The target is a Panacea domain-containing protein from Pasteurellaceae, or possibly one domain of it.

Target sequence: MAYSSLSVANAFINLAREEGKSLSNMQLQKLVFFAHGYVLAYLGKELTFDTPKAWTFGPVYPALYNSLRHFGSNGTDQCLPISDMEEVSQQSDEFQIIWNVWQAYKFHSAAQLSRISHNIGSPWSQVWEIDQFGEIPNHITREYYSGLIAK

Starting minibinder: MVDEKEEIFKKEAKKDKDKKHKGPSSLQQRVLIAILRAMIKTATSPEEKLQASIKLNKALAQQ

A model of the two together, with the target as the first chain:
Amino acid sequence: MAYSSLSVANAFINLAREEGKSLSNMQLQKLVFFAHGYVLAYLGKELTFDTPKAWTFGPVYPALYNSLRHFGSNGTDQCLPISDMEEVSQQSDEFQIIWNVWQAYKFHSAAQLSRISHNIGSPWSQVWEIDQFGEIPNHITREYYSGLIAK
Amino acid sequence: MVDEKEEIFKKEAKKDKDKKHKGPSSLQQRVLIAILRAMIKTATSPEEKLQASIKLNKALAQQ
């Protein structure tokens, strides 16, 4: 089952709050996108059902951006309202990957995460070169992240 | 593809019973190691690469 980007962001917000941390809009965009890439590579399915777009500072989920834009640069430790959308279960395989992404990247700044998303050959860079501000297709993201975990 | 990942998961779960002081489950550890290796591949500075390498070495020592 795929989730909205807001539900995935809430999983990261909860993990960060347990460690006394808040997450900014930019941090959340990159963490959710990275988790989506690893879920495509490990589980062969979508994490997010909404499609990220190649914006100037990296992949962005527009719905998540709009939900987060009223918080300041310090971010939030409060979950976003998701109404009837599915929460990510802590018992799911998706959550295990989200947890590992959090463990790996929890000390990276928004700027560091943005730079990583711009790496040559990354899904963002491939789309940006062909269709600026375009949608980032799952097959490009899956191929890139599958290559990263291969060896 | 799915069969290989699933078989590895089952083998690692059974081995956890024999190692009382082993850290997180073998599945979580293997995924973490893979993501840490990916962090090294995607590092944008020598400092990021060093920090990722330190985390990776620590995770490998726990296997």

Every structure and binding outcome here is a computed prediction, and none has been measured.

## V31L + L36W + T44K

On the binder's second helix, V31 rests against the target's Y42 and N100, and L36 against A104. In the following loop, T44 touches the target's R115 and I116. With all three swapped, the binder ends up binding far worse in the prediction, with no reliable pose. Extra bulk or a lysine beside R115 could be responsible.

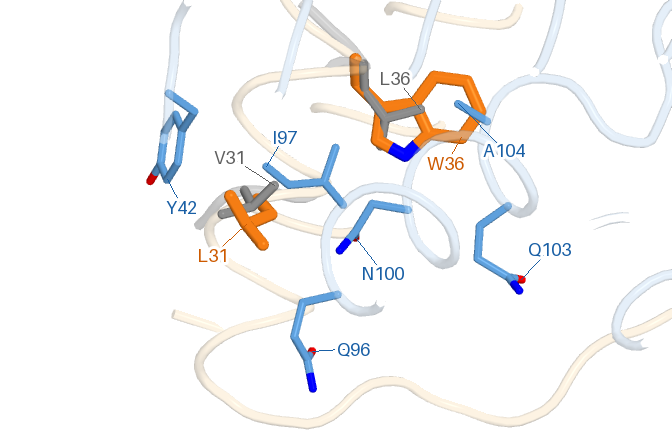
V31L and L36W near the target's Y42, N100 and A104, with old side chains gray, new ones orange and target residues blue. Only one of the repeated predictions is pictured each time, with dashes for its possible hydrogen bonds; some don't hold up in repeat predictions, and the text doesn't count them.

## M39A + T44E

The binder's M39, also on helix 2, lies against the target's A104 and Y105, while T44 sits by R115 and I116. This variant is predicted to be a weaker binder than the reference, meaning the best design so far. A39 keeps only Y105, and E44 forms a salt bridge with R115 but leaves I116. The charge pair apparently fails to repay the lost packing.

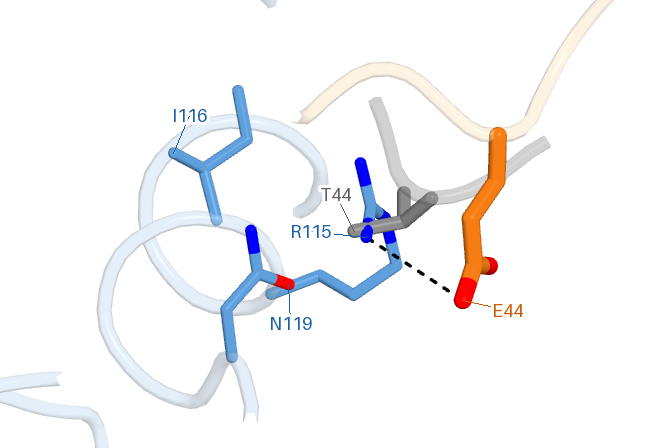
T44E beside the target's R115, I116 and N119.

## A52L

A52, on the binder's third helix, has no lasting contact with the target. Under A52L, predicted affinity falls sharply and the pose becomes uncertain. The contacts do not explain why.

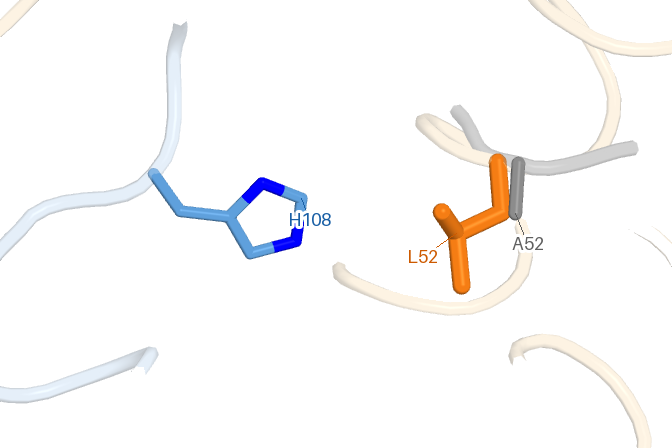
A52L beside the target's H108.

## L36R + T44E

Here the binder's L36 touches the target's A104, and T44 touches R115 and I116. The bottom line is much poorer predicted binding. E44 again pairs with R115, but R36 only grazes Q103 and A104, and the pose shifts, bringing the binder's R37 near the target's like-charged K151. A long, charged side chain probably makes a poor cover for alanine.

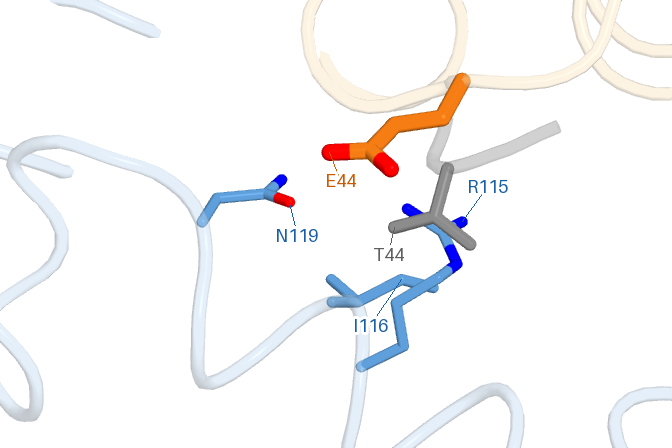
T44E with the target's R115, I116 and N119.

## R30V + L36F + E48Y

The binder's R30, on helix 2, has no regular partner, L36 meets the target's A104, and E48 on helix 3 forms a salt bridge with R115. This combination ends up binding far worse in the model, without a dependable pose. Losing the charge pair and crowding A104 are both plausible causes.

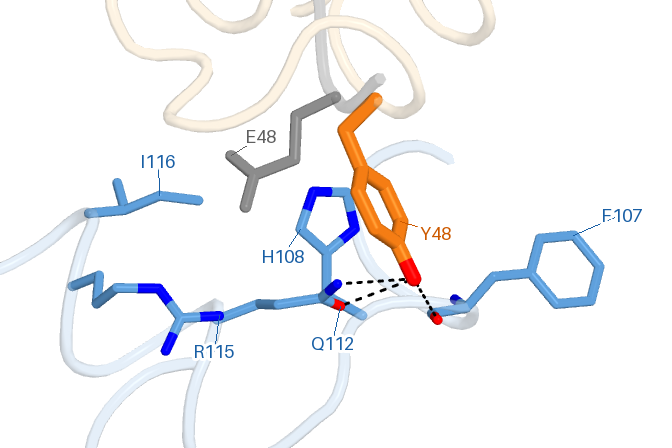
E48Y near the target's H108, Q112 and R115.

## K55Q

K55, on the binder's third helix, hydrogen-bonds to the backbone of the target's A104. The variant is a stronger predicted binder and becomes the reference.

Q55 keeps that bond without the positive charge. Elsewhere, the binder's K5 reaches the target's I149, and its E6 meets Y42 and pairs with R142, while M39 and T42 lose contacts. The gain may reflect this resettling, since the local bond is unchanged.

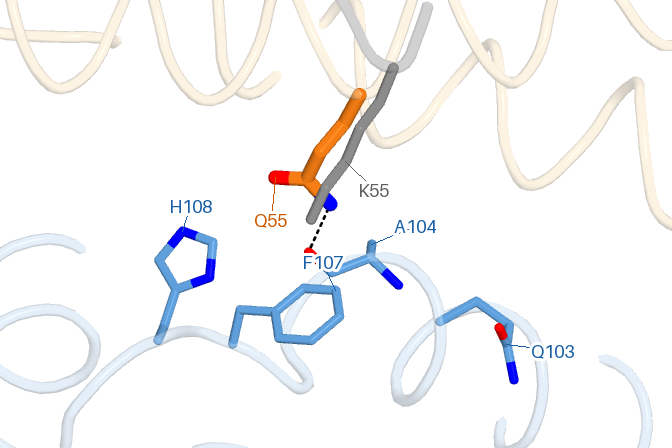
K55Q beside the target's Q103, A104 and F107.

## I8K + D16Q + T44V

I8 and D16, on the binder's first helix, make no consistent target contact. T44 now both touches and hydrogen-bonds to the target's R115. Under these swaps, computed affinity drops steeply. V44 still touches R115 but has no hydroxyl to bond with, and the binder's K5 and E6 lose packing contacts. Either change could matter.

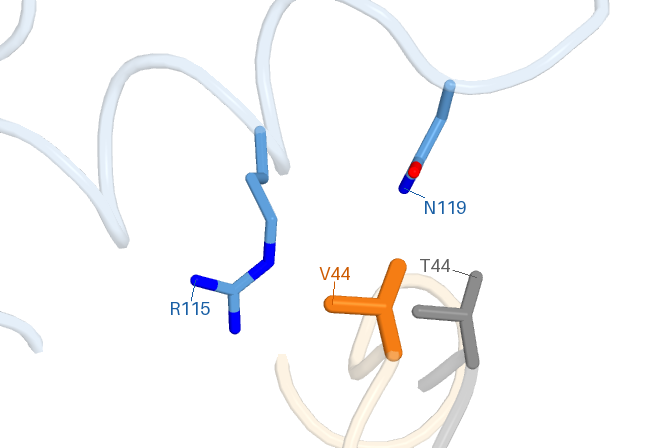
T44V near the target's R115 and N119.

## D16Q + Q28L

The binder's D16 has no stable target partner, whereas Q28 on helix 2 hydrogen-bonds to the target's Q96 and lies against Q96 and W99. The result is poorer predicted binding. L28 touches Q96 and bonds to N100 through its backbone, but loses W99 and the Q96 hydrogen bond. Glutamine's amide may suit this partly polar patch better, though K5 and E6 on the binder also lose packing again.

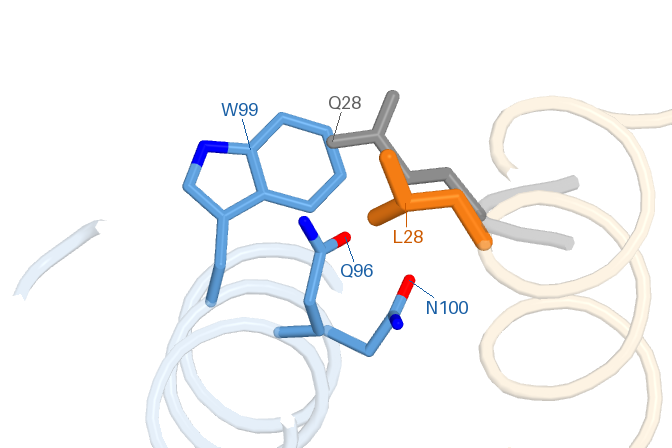
Q28L among the target's Q96, W99 and N100.

## A38I + M39A

These neighbors on the binder's second helix touch the target's L148 and Y105, respectively. With both swapped, the binder is expected to bind better, and the pair joins K55Q in the reference.

I38 spans the target's Y38, L148 and I149, while A39 retains Y105. The binder's T42 regains L148 and its backbone bond to N119, although I35 loses some packing. Isoleucine likely fills a hydrophobic patch that alanine left open, but neither swap is tested alone.

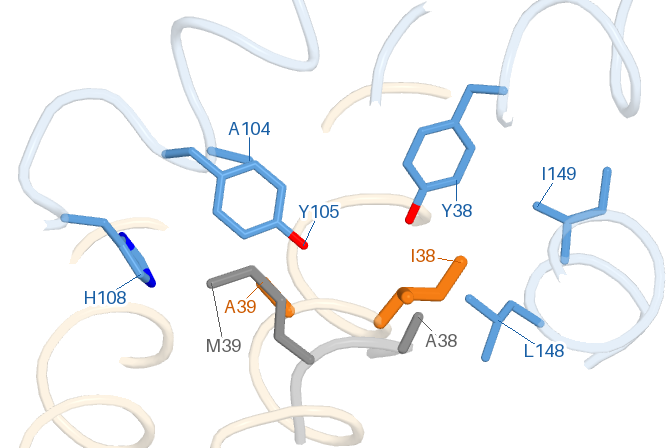
A38I and M39A near the target's Y38, Y105, L148 and I149.

## P24R

P24 sits in the loop before the binder's second helix, without a persistent target contact. The variant is predicted to be about as effective as the reference and is not kept. R24 finds no steady partner either, which fits the lack of change.

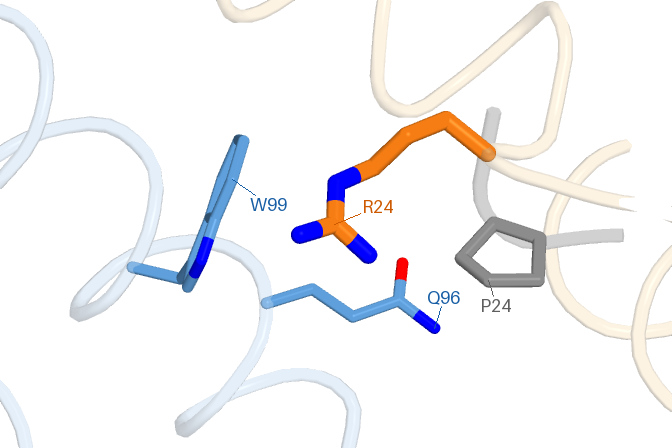
P24R near the target's Q96 and W99.

## P24S + L36F

The binder's P24 has no partner to lose, while L36 covers the target's A104. Under this pair, modelled affinity plunges and no trustworthy pose emerges. Because position 24 tolerated arginine, suspicion falls on the rigid ring at 36, though serine is untested alone.

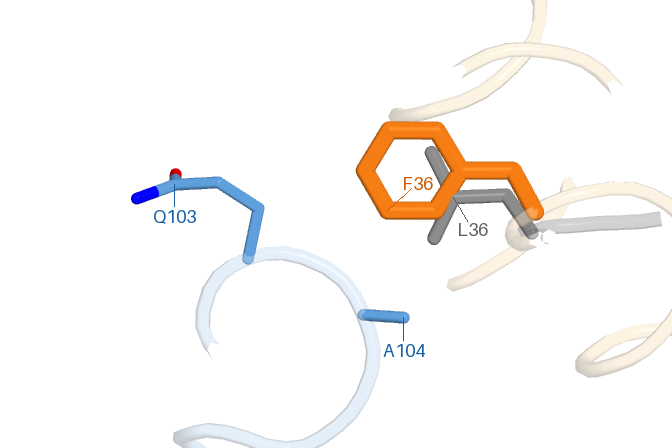
L36F beside the target's Q103 and A104.

## E48I

The binder's E48 lies against the target's Q112 and I116 and pairs with R115. The bottom line here is far poorer predicted binding. I48 touches H108 and Q112, but the salt bridge is gone, as are the hydrogen bonds from the binder's Q51 to F107 and H108. This polar patch seems to need a partner that can accept hydrogen bonds.

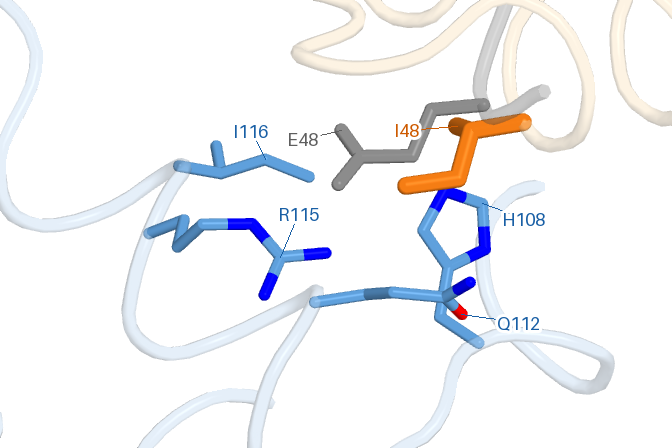
E48I among the target's H108, Q112, R115 and I116.

## E48R

This swap reverses the charge of the same binder glutamate, the partner of the target's R115. The binder ends up with much worse predicted binding and no settled pose. Repulsion between the two arginines is a likely reason.

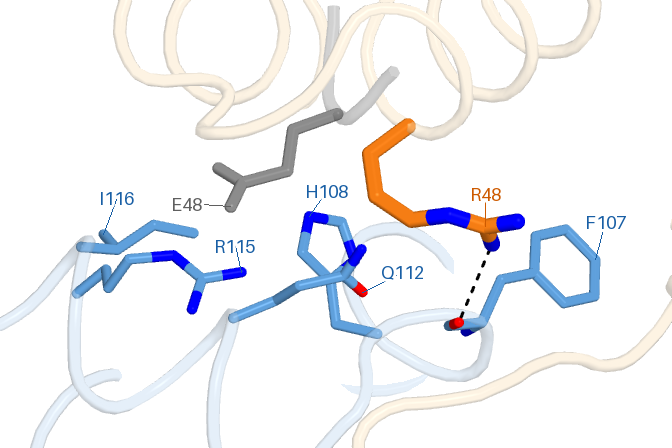
E48R near the target's Q112, R115 and I116.

## L36F + T44S

The binder's L36 rests on the target's A104, and T44 bonds to R115 while touching it and I116. This variant is computed to be a far weaker binder, with no credible pose. Serine keeps the hydroxyl but lacks threonine's methyl group. Still, L36F recurs in variants that lose their pose, making it the likelier cause.

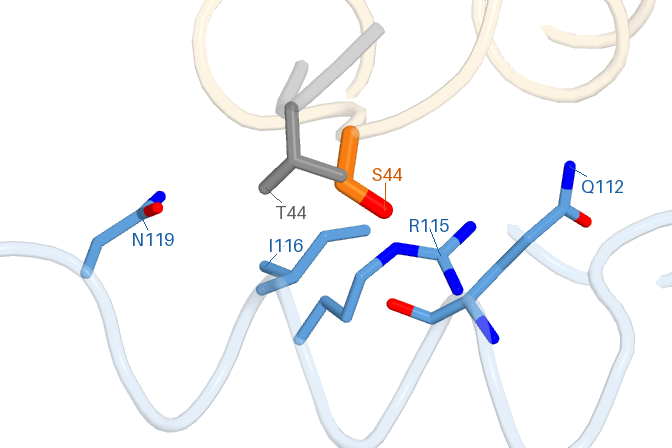
T44S, laid onto the earlier design's pose, near the target's R115 and I116.

## I35V + Q51W + Q55I

The binder's I35, on helix 2, touches the target's Y38. On helix 3, Q51 contacts and hydrogen-bonds to H108 and the backbone of F107, and Q55 leans on F107. Under these swaps, predicted affinity declines.

V35 touches Y38 and N100, W51 spreads over F107, H108 and Q112, and I55 stays on F107. The added nonpolar surface may not make up for Q51's lost hydrogen bonds.

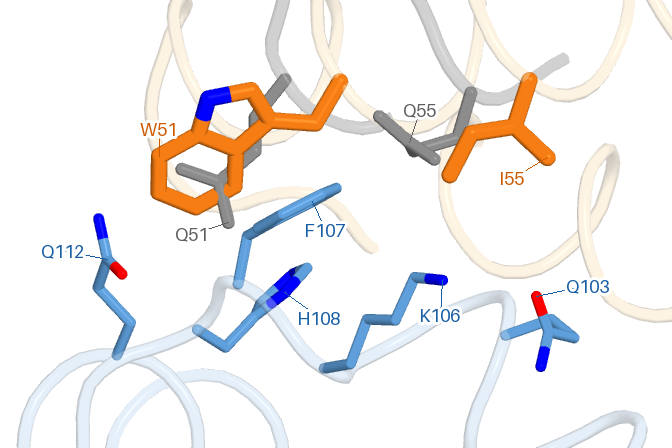
Q51W and Q55I near the target's F107, H108 and Q112.

## V31I + I38M + K41R

Along the binder's second helix, V31 meets the target's Y42 and N100, I38 sits against Y38, L148 and I149, and K41 brushes K151. The upshot is far poorer predicted binding, with no convincing pose. Larger or longer side chains may disturb a snug fit, but their effects cannot be separated.

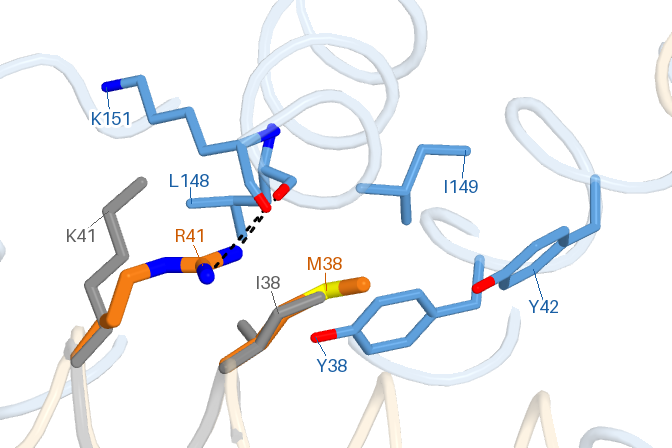
I38M and K41R near the target's Y38, L148, I149 and K151.

## E12L + P24R + A52L

None of these binder residues, in helix 1, the following loop and helix 3, holds a steady target contact. With all three swapped, the binder ends up binding better in the prediction, and this becomes the reference.

R24 now lies against the target's W99 and L52 against H108, while L12 stays uninvolved. The binder's E48 trades its R115 salt bridge for a hydrogen bond to H108. The wider footprint may help, but the effect appears to depend on context: alone, P24R was neutral and A52L, in the starting design, was strongly unfavorable.

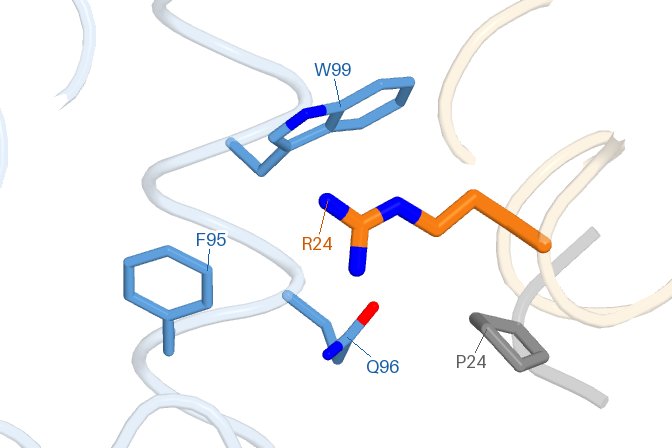
P24R near the target's F95, Q96 and W99.

## L32N

L32, on the binder's second helix, lies across the target's N100 and Q103. The variant is a much weaker predicted binder. N32 only skims N100, and the binder adopts a different pose. Leucine's nonpolar bulk probably helps seat the helix, even against polar neighbors.

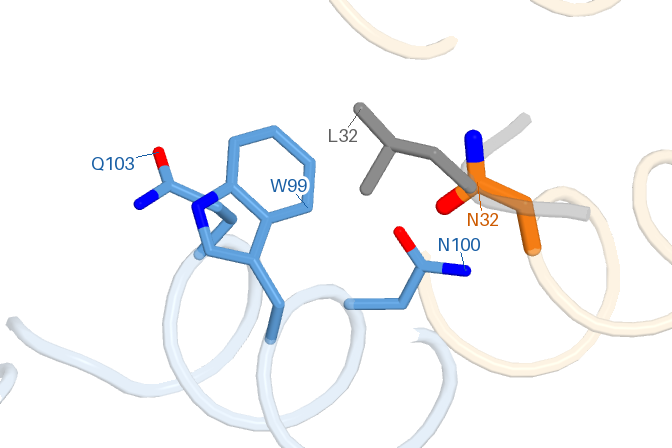
L32N near the target's W99, N100 and Q103.

## What this target wants

The best design carries E12L + P24R + A38I + M39A + A52L + K55Q and is predicted to bind far better than the start.

Final sequence: MVDEKEEIFKKLAKKDKDKKHKGRSSLQQRVLIAILRIAIKTATSPEEKLQLSIQLNKALAQQ

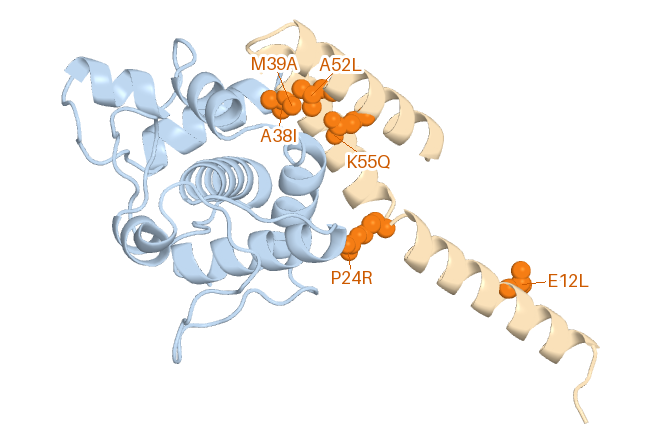
The final complex, with the target pale blue, the binder pale orange and side chains that differ from the start as orange spheres.

The predictions favor a closely fitted, nonpolar face on the binder's second helix. V31 and I35 meet the target's Y42, L32 covers N100 and Q103, L36 covers A104, and A39 touches Y105. The binder's I38 fills the patch formed by the target's Y38, L148 and I149.

Around that face, they favor hydrogen-bonding side chains: the binder's Q28 at the target's Q96, T44 at R115, Q55 at the backbone of Q103, and an acidic E48 near H108, Q112 and R115. The binder's R24 and L52 extend the interface to W99 and H108, but are supported only in combination with each other and L12.

The clearest things to avoid are asparagine at binder position 32 and a hydrophobic or positive residue at 48. Aromatic or charged replacements for L36 and any tested replacement for T44 also fare poorly in the predictions, though always alongside other swaps.